Shaping a Minibinder Against a Legionella NadR/Ttd14 Protein

A phenylalanine stands out on the last helix of our target, a NadR/Ttd14 AAA domain-containing protein from Legionella. With a nearby proline and methionine, it forms a nonpolar patch bordered by charged and polar side chains.

The target sequence, possibly one domain of the protein: MVADLMLCTNFFIFTGGPGSGKTAVLNELNTWGYLTVSEVARSIIQKQQADGGDAIHTGNRKAFRDLMLEQSIADYCKMQSEEKIVFFDRGIPDLYGYSKAFCGEASKEVNEAVGRFRYNKTVFIFPPWPEIYENDDERQQDYQEALQTYYAVKEGYFDCGYVLLEVPKCPIKDRANFIFQMISKNG

The starting binder: MRRRKTKEEEYNELQRRAAKEIEKILKEIGGIEDPEEAFRRLIRLLKKLPADLDFYENIKAIFEMNEDGLDIERALELLKIYLRYYVKGYR

The binder has 91 residues, so every residue numbered above 100 here is the target's. Binder helix 4 lies against that phenylalanine, Phe178, and its neighbours, while helix 3 meets the target strand from Val163 to Glu166. All structures and outcomes are computational predictions, not measurements. Each variant is made from, and compared with, the best so far, called the working design.

Q: What happens with D54Q in helix 3 and Y82L in helix 4?

A: The pair is predicted to improve binding and becomes the working design. Asp54 holds a negative charge near the target's Glu166, whereas Gln54 rests against it. Leu82 keeps the tyrosine's contact with Phe178 but loses Pro168. A longer polar side chain may suit position 54, though this variant cannot separate the changes.

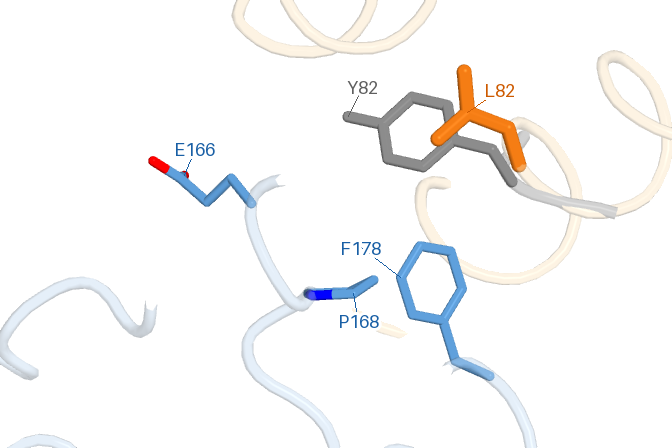
Y82L beside Glu166, Pro168 and Phe178, with the old side chain gray, the new one orange and target residues blue. In every panel, a dashed line is a polar contact in that particular model; the text goes by what most predictions agree on, which may be fewer bonds.

Q: How about A61I in helix 3, with N66Q in the following loop?

A: Predicted binding is greatly impaired, and neither change is kept. Ala61 touches the target's Leu165, and Asn66 hydrogen-bonds to Asn186. The variant cannot be placed reliably, so crowding by the larger side chains is only a guess.

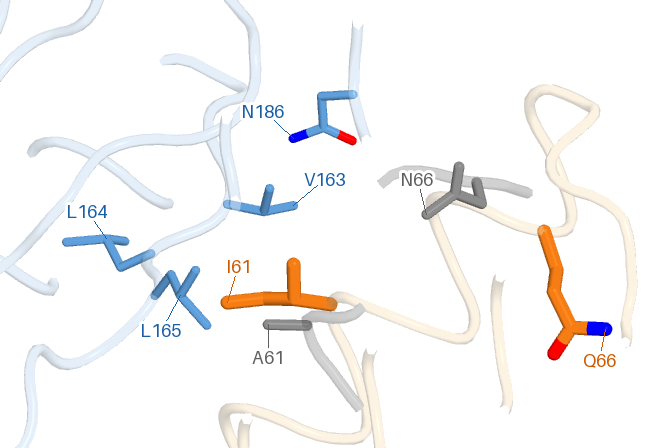
A61I and N66Q with the target's Val163, Leu165 and Asn186.

Q: Suppose we make K7S in helix 1 and N58T in helix 3?

A: These are predicted to impair binding severely, leaving no dependable bound structure. Lys7 has no lasting target contact, but Asn58 lies against Leu165 and Glu166 and hydrogen-bonds to the latter's backbone. A shorter, branched threonine might miss that bond.

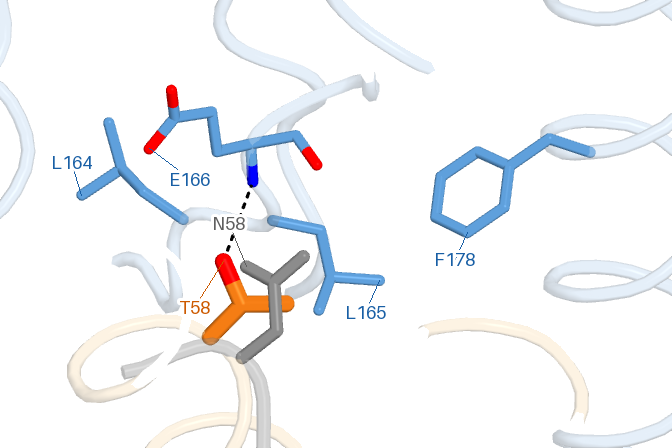
N58T by the target's Leu165, Glu166 and Phe178.

Q: What follows from E8D in helix 1 and I81R in helix 4?

A: Modelled binding is much impaired, and the binder's placement becomes uncertain. Glu8 only grazes the target's Tyr143, while Ile81 nestles among Gln181, Met182 and Lys185. Arginine there could trade a nonpolar fit for repulsion from Lys185, though its share of the loss is unknown.

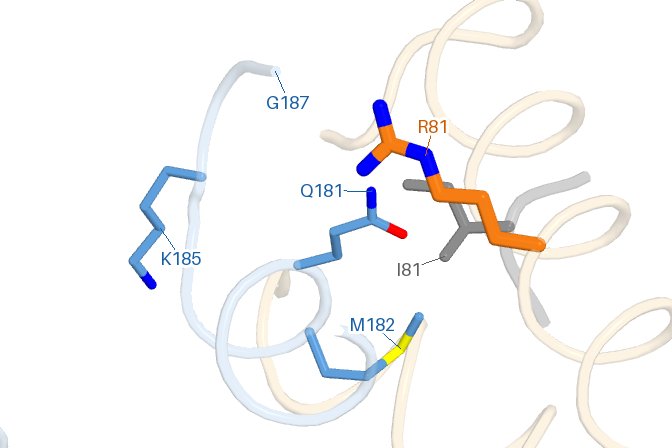
I81R among the target's Gln181, Met182 and Lys185.

Q: And N58Y, together with K88R in helix 4?

A: The prediction is sharply impaired binding, with no trustworthy complex to inspect. Tyrosine may be too bulky where Asn58 bonds to the target's strand. Lys88 touches Cys170 and forms a salt bridge with Asp174; arginine preserves its charge but alters its shape.

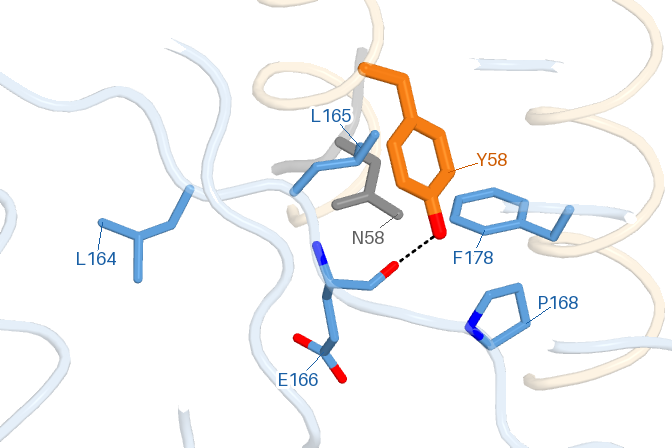
N58Y near the target's Leu165, Glu166, Pro168 and Phe178.

Q: What do Q54M and L82F do?

A: They are predicted to impair binding and are dropped. Met54 merely brushes the target's Tyr150 and Glu166, where glutamine sits against Glu166. Phe82 reaches Pro168 as well as Phe178, while Lys88 loses Cys170. The looser fit at position 54 may outweigh whatever the ring adds.

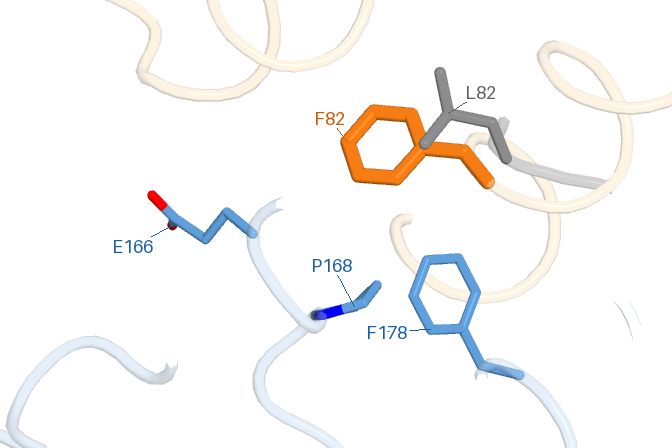
L82F beside the target's Pro168 and Phe178.

Q: What about Y85K and K88T, both in helix 4?

A: Binding is expected to be heavily impaired, and no convincing arrangement emerges. Tyr85 spreads over the target's Pro168, Asp174, Asn177 and Phe178 and hydrogen-bonds to Gln181. Lysine lacks that broad ring, and threonine cannot replace the salt bridge from Lys88 to Asp174, so two neighbouring supports probably go at once.

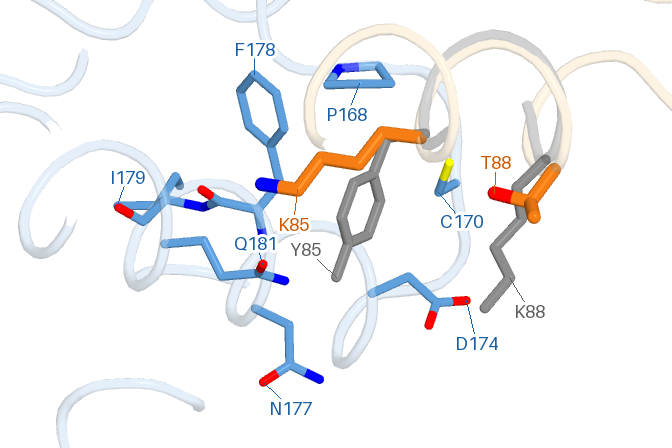
Y85K and K88T, laid onto the earlier design's pose, near the target's Asp174, Phe178 and Gln181.

Q: What does L82Y do on its own?

A: It is predicted to improve binding and is carried forward. Tyr82 spans the target's Pro168 and Phe178, where leucine meets only Phe178, and flat rings often stack well on proline. Elsewhere, Gln54 gains a hydrogen bond to Lys154 and Met65 reaches Met182. The working design now differs from the start only by D54Q, which isolates that change as favorable.

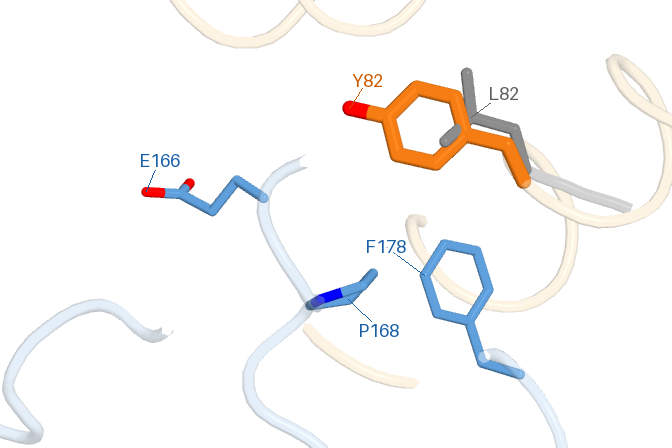
L82Y with the target's Glu166, Pro168 and Phe178.

Q: How does M65N, at the end of helix 3, fare?

A: Computed binding is impaired, so methionine stays. Met65 touches both Thr122 and Met182 of the target. Asn65 adds a hydrogen bond to Thr122 but no longer reaches Met182, suggesting that nonpolar reach is worth more here than the bond.

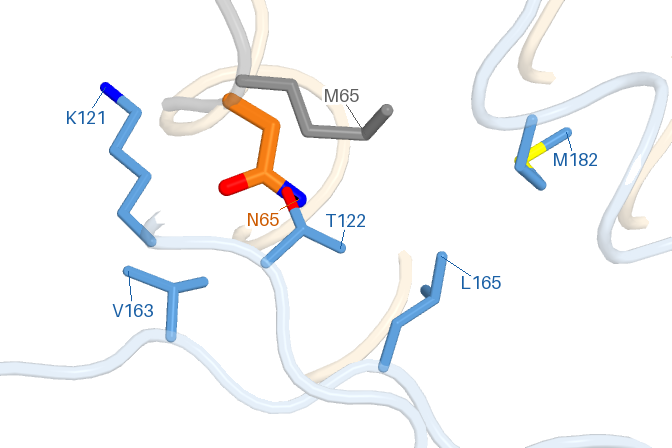
M65N near the target's Lys121, Thr122 and Met182.

Q: What if R74E reverses a charge in helix 4?

A: Predicted binding is essentially unchanged, and the working design keeps arginine. Arg74 only skims the target's Lys185, and Glu74 finds no consistent partner, so there seems little to gain or lose.

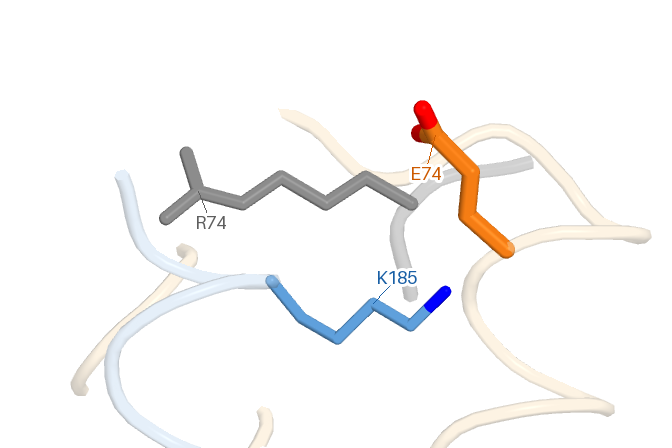
R74E and the target's Lys185.

Q: What comes of E8W with Y90E, near the end of helix 4?

A: A large impairment of binding is predicted. Trp8 contacts the target's Gln140, Tyr143 and Leu147, but gives up Glu8's contact with Pro130 and hydrogen bond to Tyr143. Glu90 forms a salt bridge with Lys169, whereas Tyr90 lies on Pro168 and Lys169 and bonds to the latter's backbone. The new contacts apparently fail to repay the old.

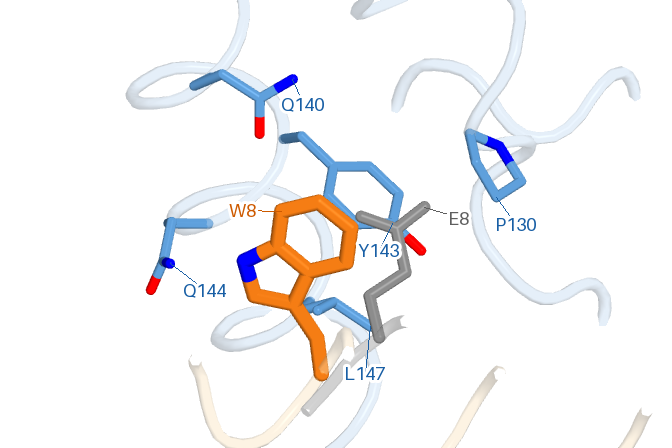
E8W among the target's Pro130, Gln140, Tyr143 and Leu147.

Q: What about the charge reversal E64K in helix 3?

A: It is predicted to impair binding and is set aside. Either residue touches the target's Val163 and makes a backbone hydrogen bond to Lys121. An added positive charge near Lys121 may unsettle the interface: Glu67 loses Lys121, Tyr90 loses Pro168, and Gln54 loses its bond to Lys154.

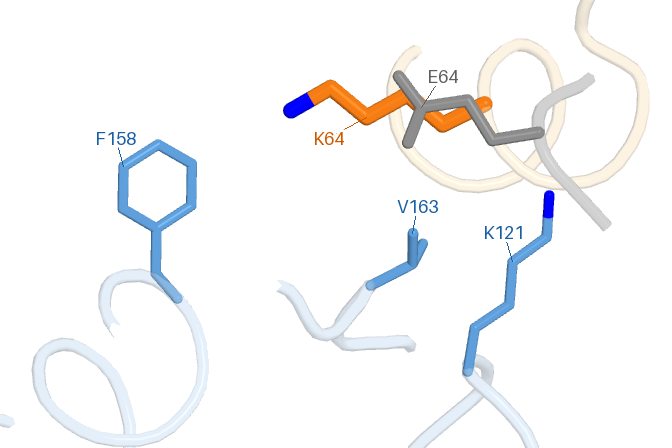
E64K beside the target's Lys121, Phe158 and Val163.

Q: Suppose we combine E67D in the loop with G89A in helix 4?

A: Modelled binding improves, and both changes join the working design. Asp67 forms a salt bridge with the target's Lys121, which Glu67 simply touches. Ala89 settles against Pro168 and Lys169, where glycine scarcely meets the target, and Asn66 gains a hydrogen bond to Asn186. Better charge pairing, the added methyl group or both could be responsible.

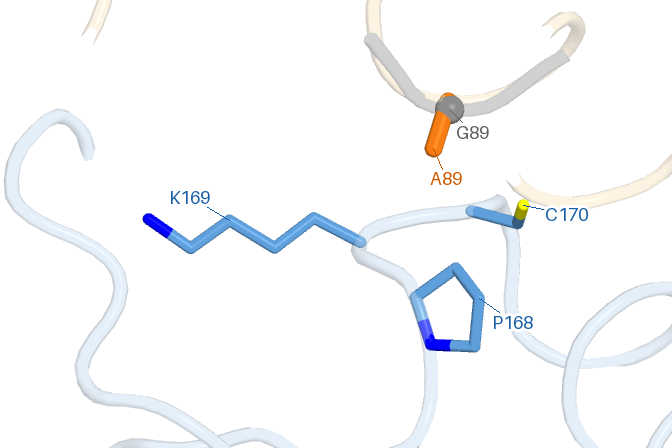
G89A by the target's Pro168, Lys169 and Cys170.

Q: How do N66L and Y85N compare?

A: Together they impair predicted binding. Leu66 cannot make asparagine's bond to the target's Asn186. Asn85 touches Pro168 and Cys170 but abandons the tyrosine's contacts with Asp174, Asn177, Phe178 and Gln181. Glu57 and Glu64 also lose partners, hinting that the binder shifts.

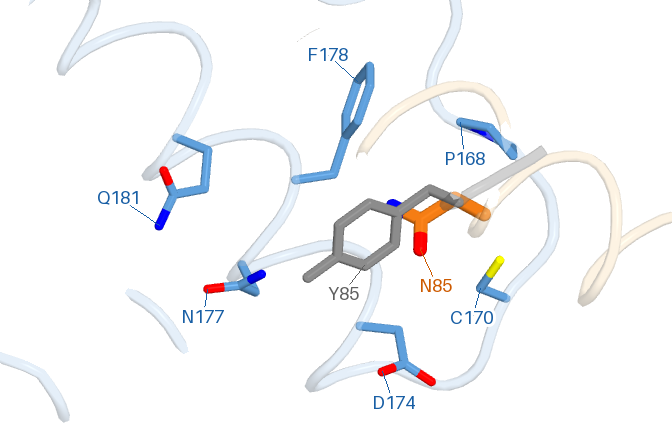
Y85N near the target's Pro168, Cys170, Phe178 and Gln181.

Q: What if the ring changes places, through I81Y and Y85M?

A: This variant is expected to impair binding. Tyr81 contacts the target's Asn177, Phe178 and Gln181, giving up isoleucine's hold on Met182 and Lys185. Met85 keeps Asp174 and Phe178 and adds Pro168 and Cys170, but lacks the hydrogen bond to Gln181. Glu57 and Glu64 again lose partners, so the effects appear to reach helix 3.

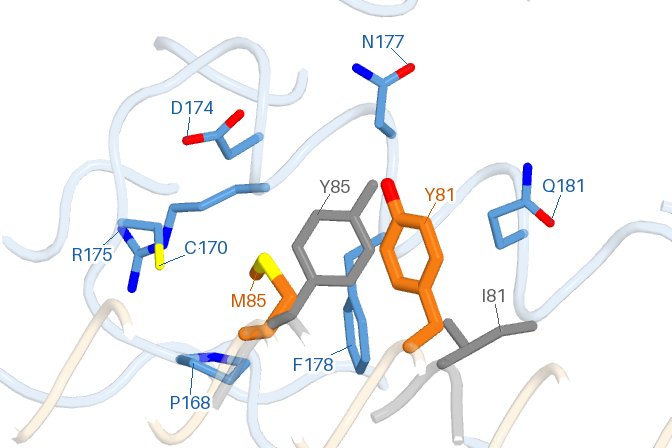
Y85M and I81Y with the target's Asp174, Asn177, Phe178 and Gln181.

Q: What happens with E57L in helix 3 and I81L?

A: Computed binding is drastically impaired, with no credible placement on the target. Leu57 cannot form Glu57's salt bridge with Lys154. Leu81 stays nonpolar but branches differently, and may fit less well against Gln181, Met182 and Lys185. Either change could be the cause.

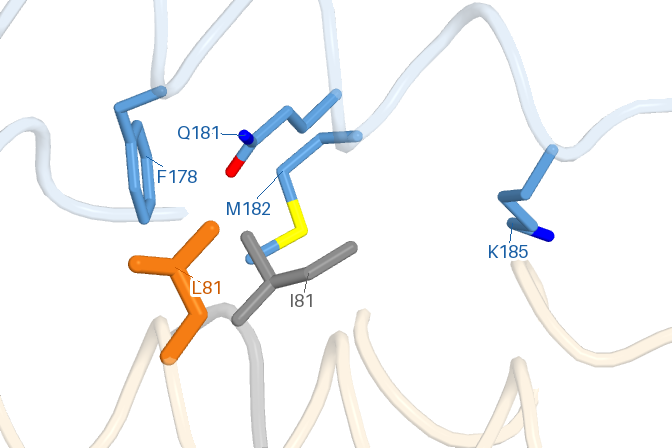
I81L among the target's Phe178, Gln181, Met182 and Lys185.

Q: And two added acids, Q54E and N66E?

A: Predicted binding holds about level, so the working design stands. Glu54 still touches the target's Glu166, now with a like charge, and loses the bond to Lys154. Glu66 loses the bond to Asn186. The contacts do not explain why this costs so little.

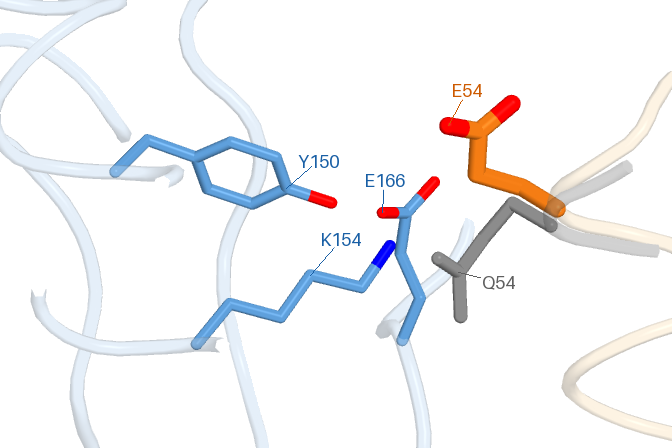
Q54E beside the target's Tyr150, Lys154 and Glu166.

The best design overall carries D54Q, E67D and G89A, and is predicted to bind far better than the start.

Its sequence: MRRRKTKEEEYNELQRRAAKEIEKILKEIGGIEDPEEAFRRLIRLLKKLPADLQFYENIKAIFEMNDDGLDIERALELLKIYLRYYVKAYR

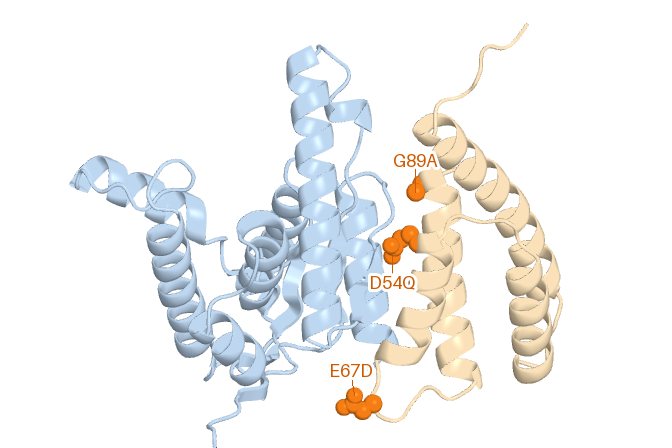
The whole final complex, with the target pale blue, the binder pale orange and side chains that differ from the start as orange spheres.

What, then, does this target want? Around its Pro168, Phe178 and Met182, the predictions favor aromatic and nonpolar side chains. Single changes support tyrosine over leucine at binder position 82 and methionine over asparagine at 65. Paired changes point, less certainly, to Ile81, Tyr85 and Tyr90, with small alanines at 61 and 89. Leu78 also covers Met182 but is untested.

Around that core, the predictions favor well-placed polar partners: Asn58 for the backbone of the target's Glu166, glutamine over aspartate at 54, Glu57 for Lys154, Asp67 for Lys121, and Lys88 for Asp174. Of these, only Gln54 is isolated. Glutamate is tolerated at 74, and at 54 and 66 together.

The predictions disfavor lysine at 64 and, on the evidence of pairs, bulk at 58 or 61, replacing Glu8 or Ile81, and giving up the rings at 85 or 90.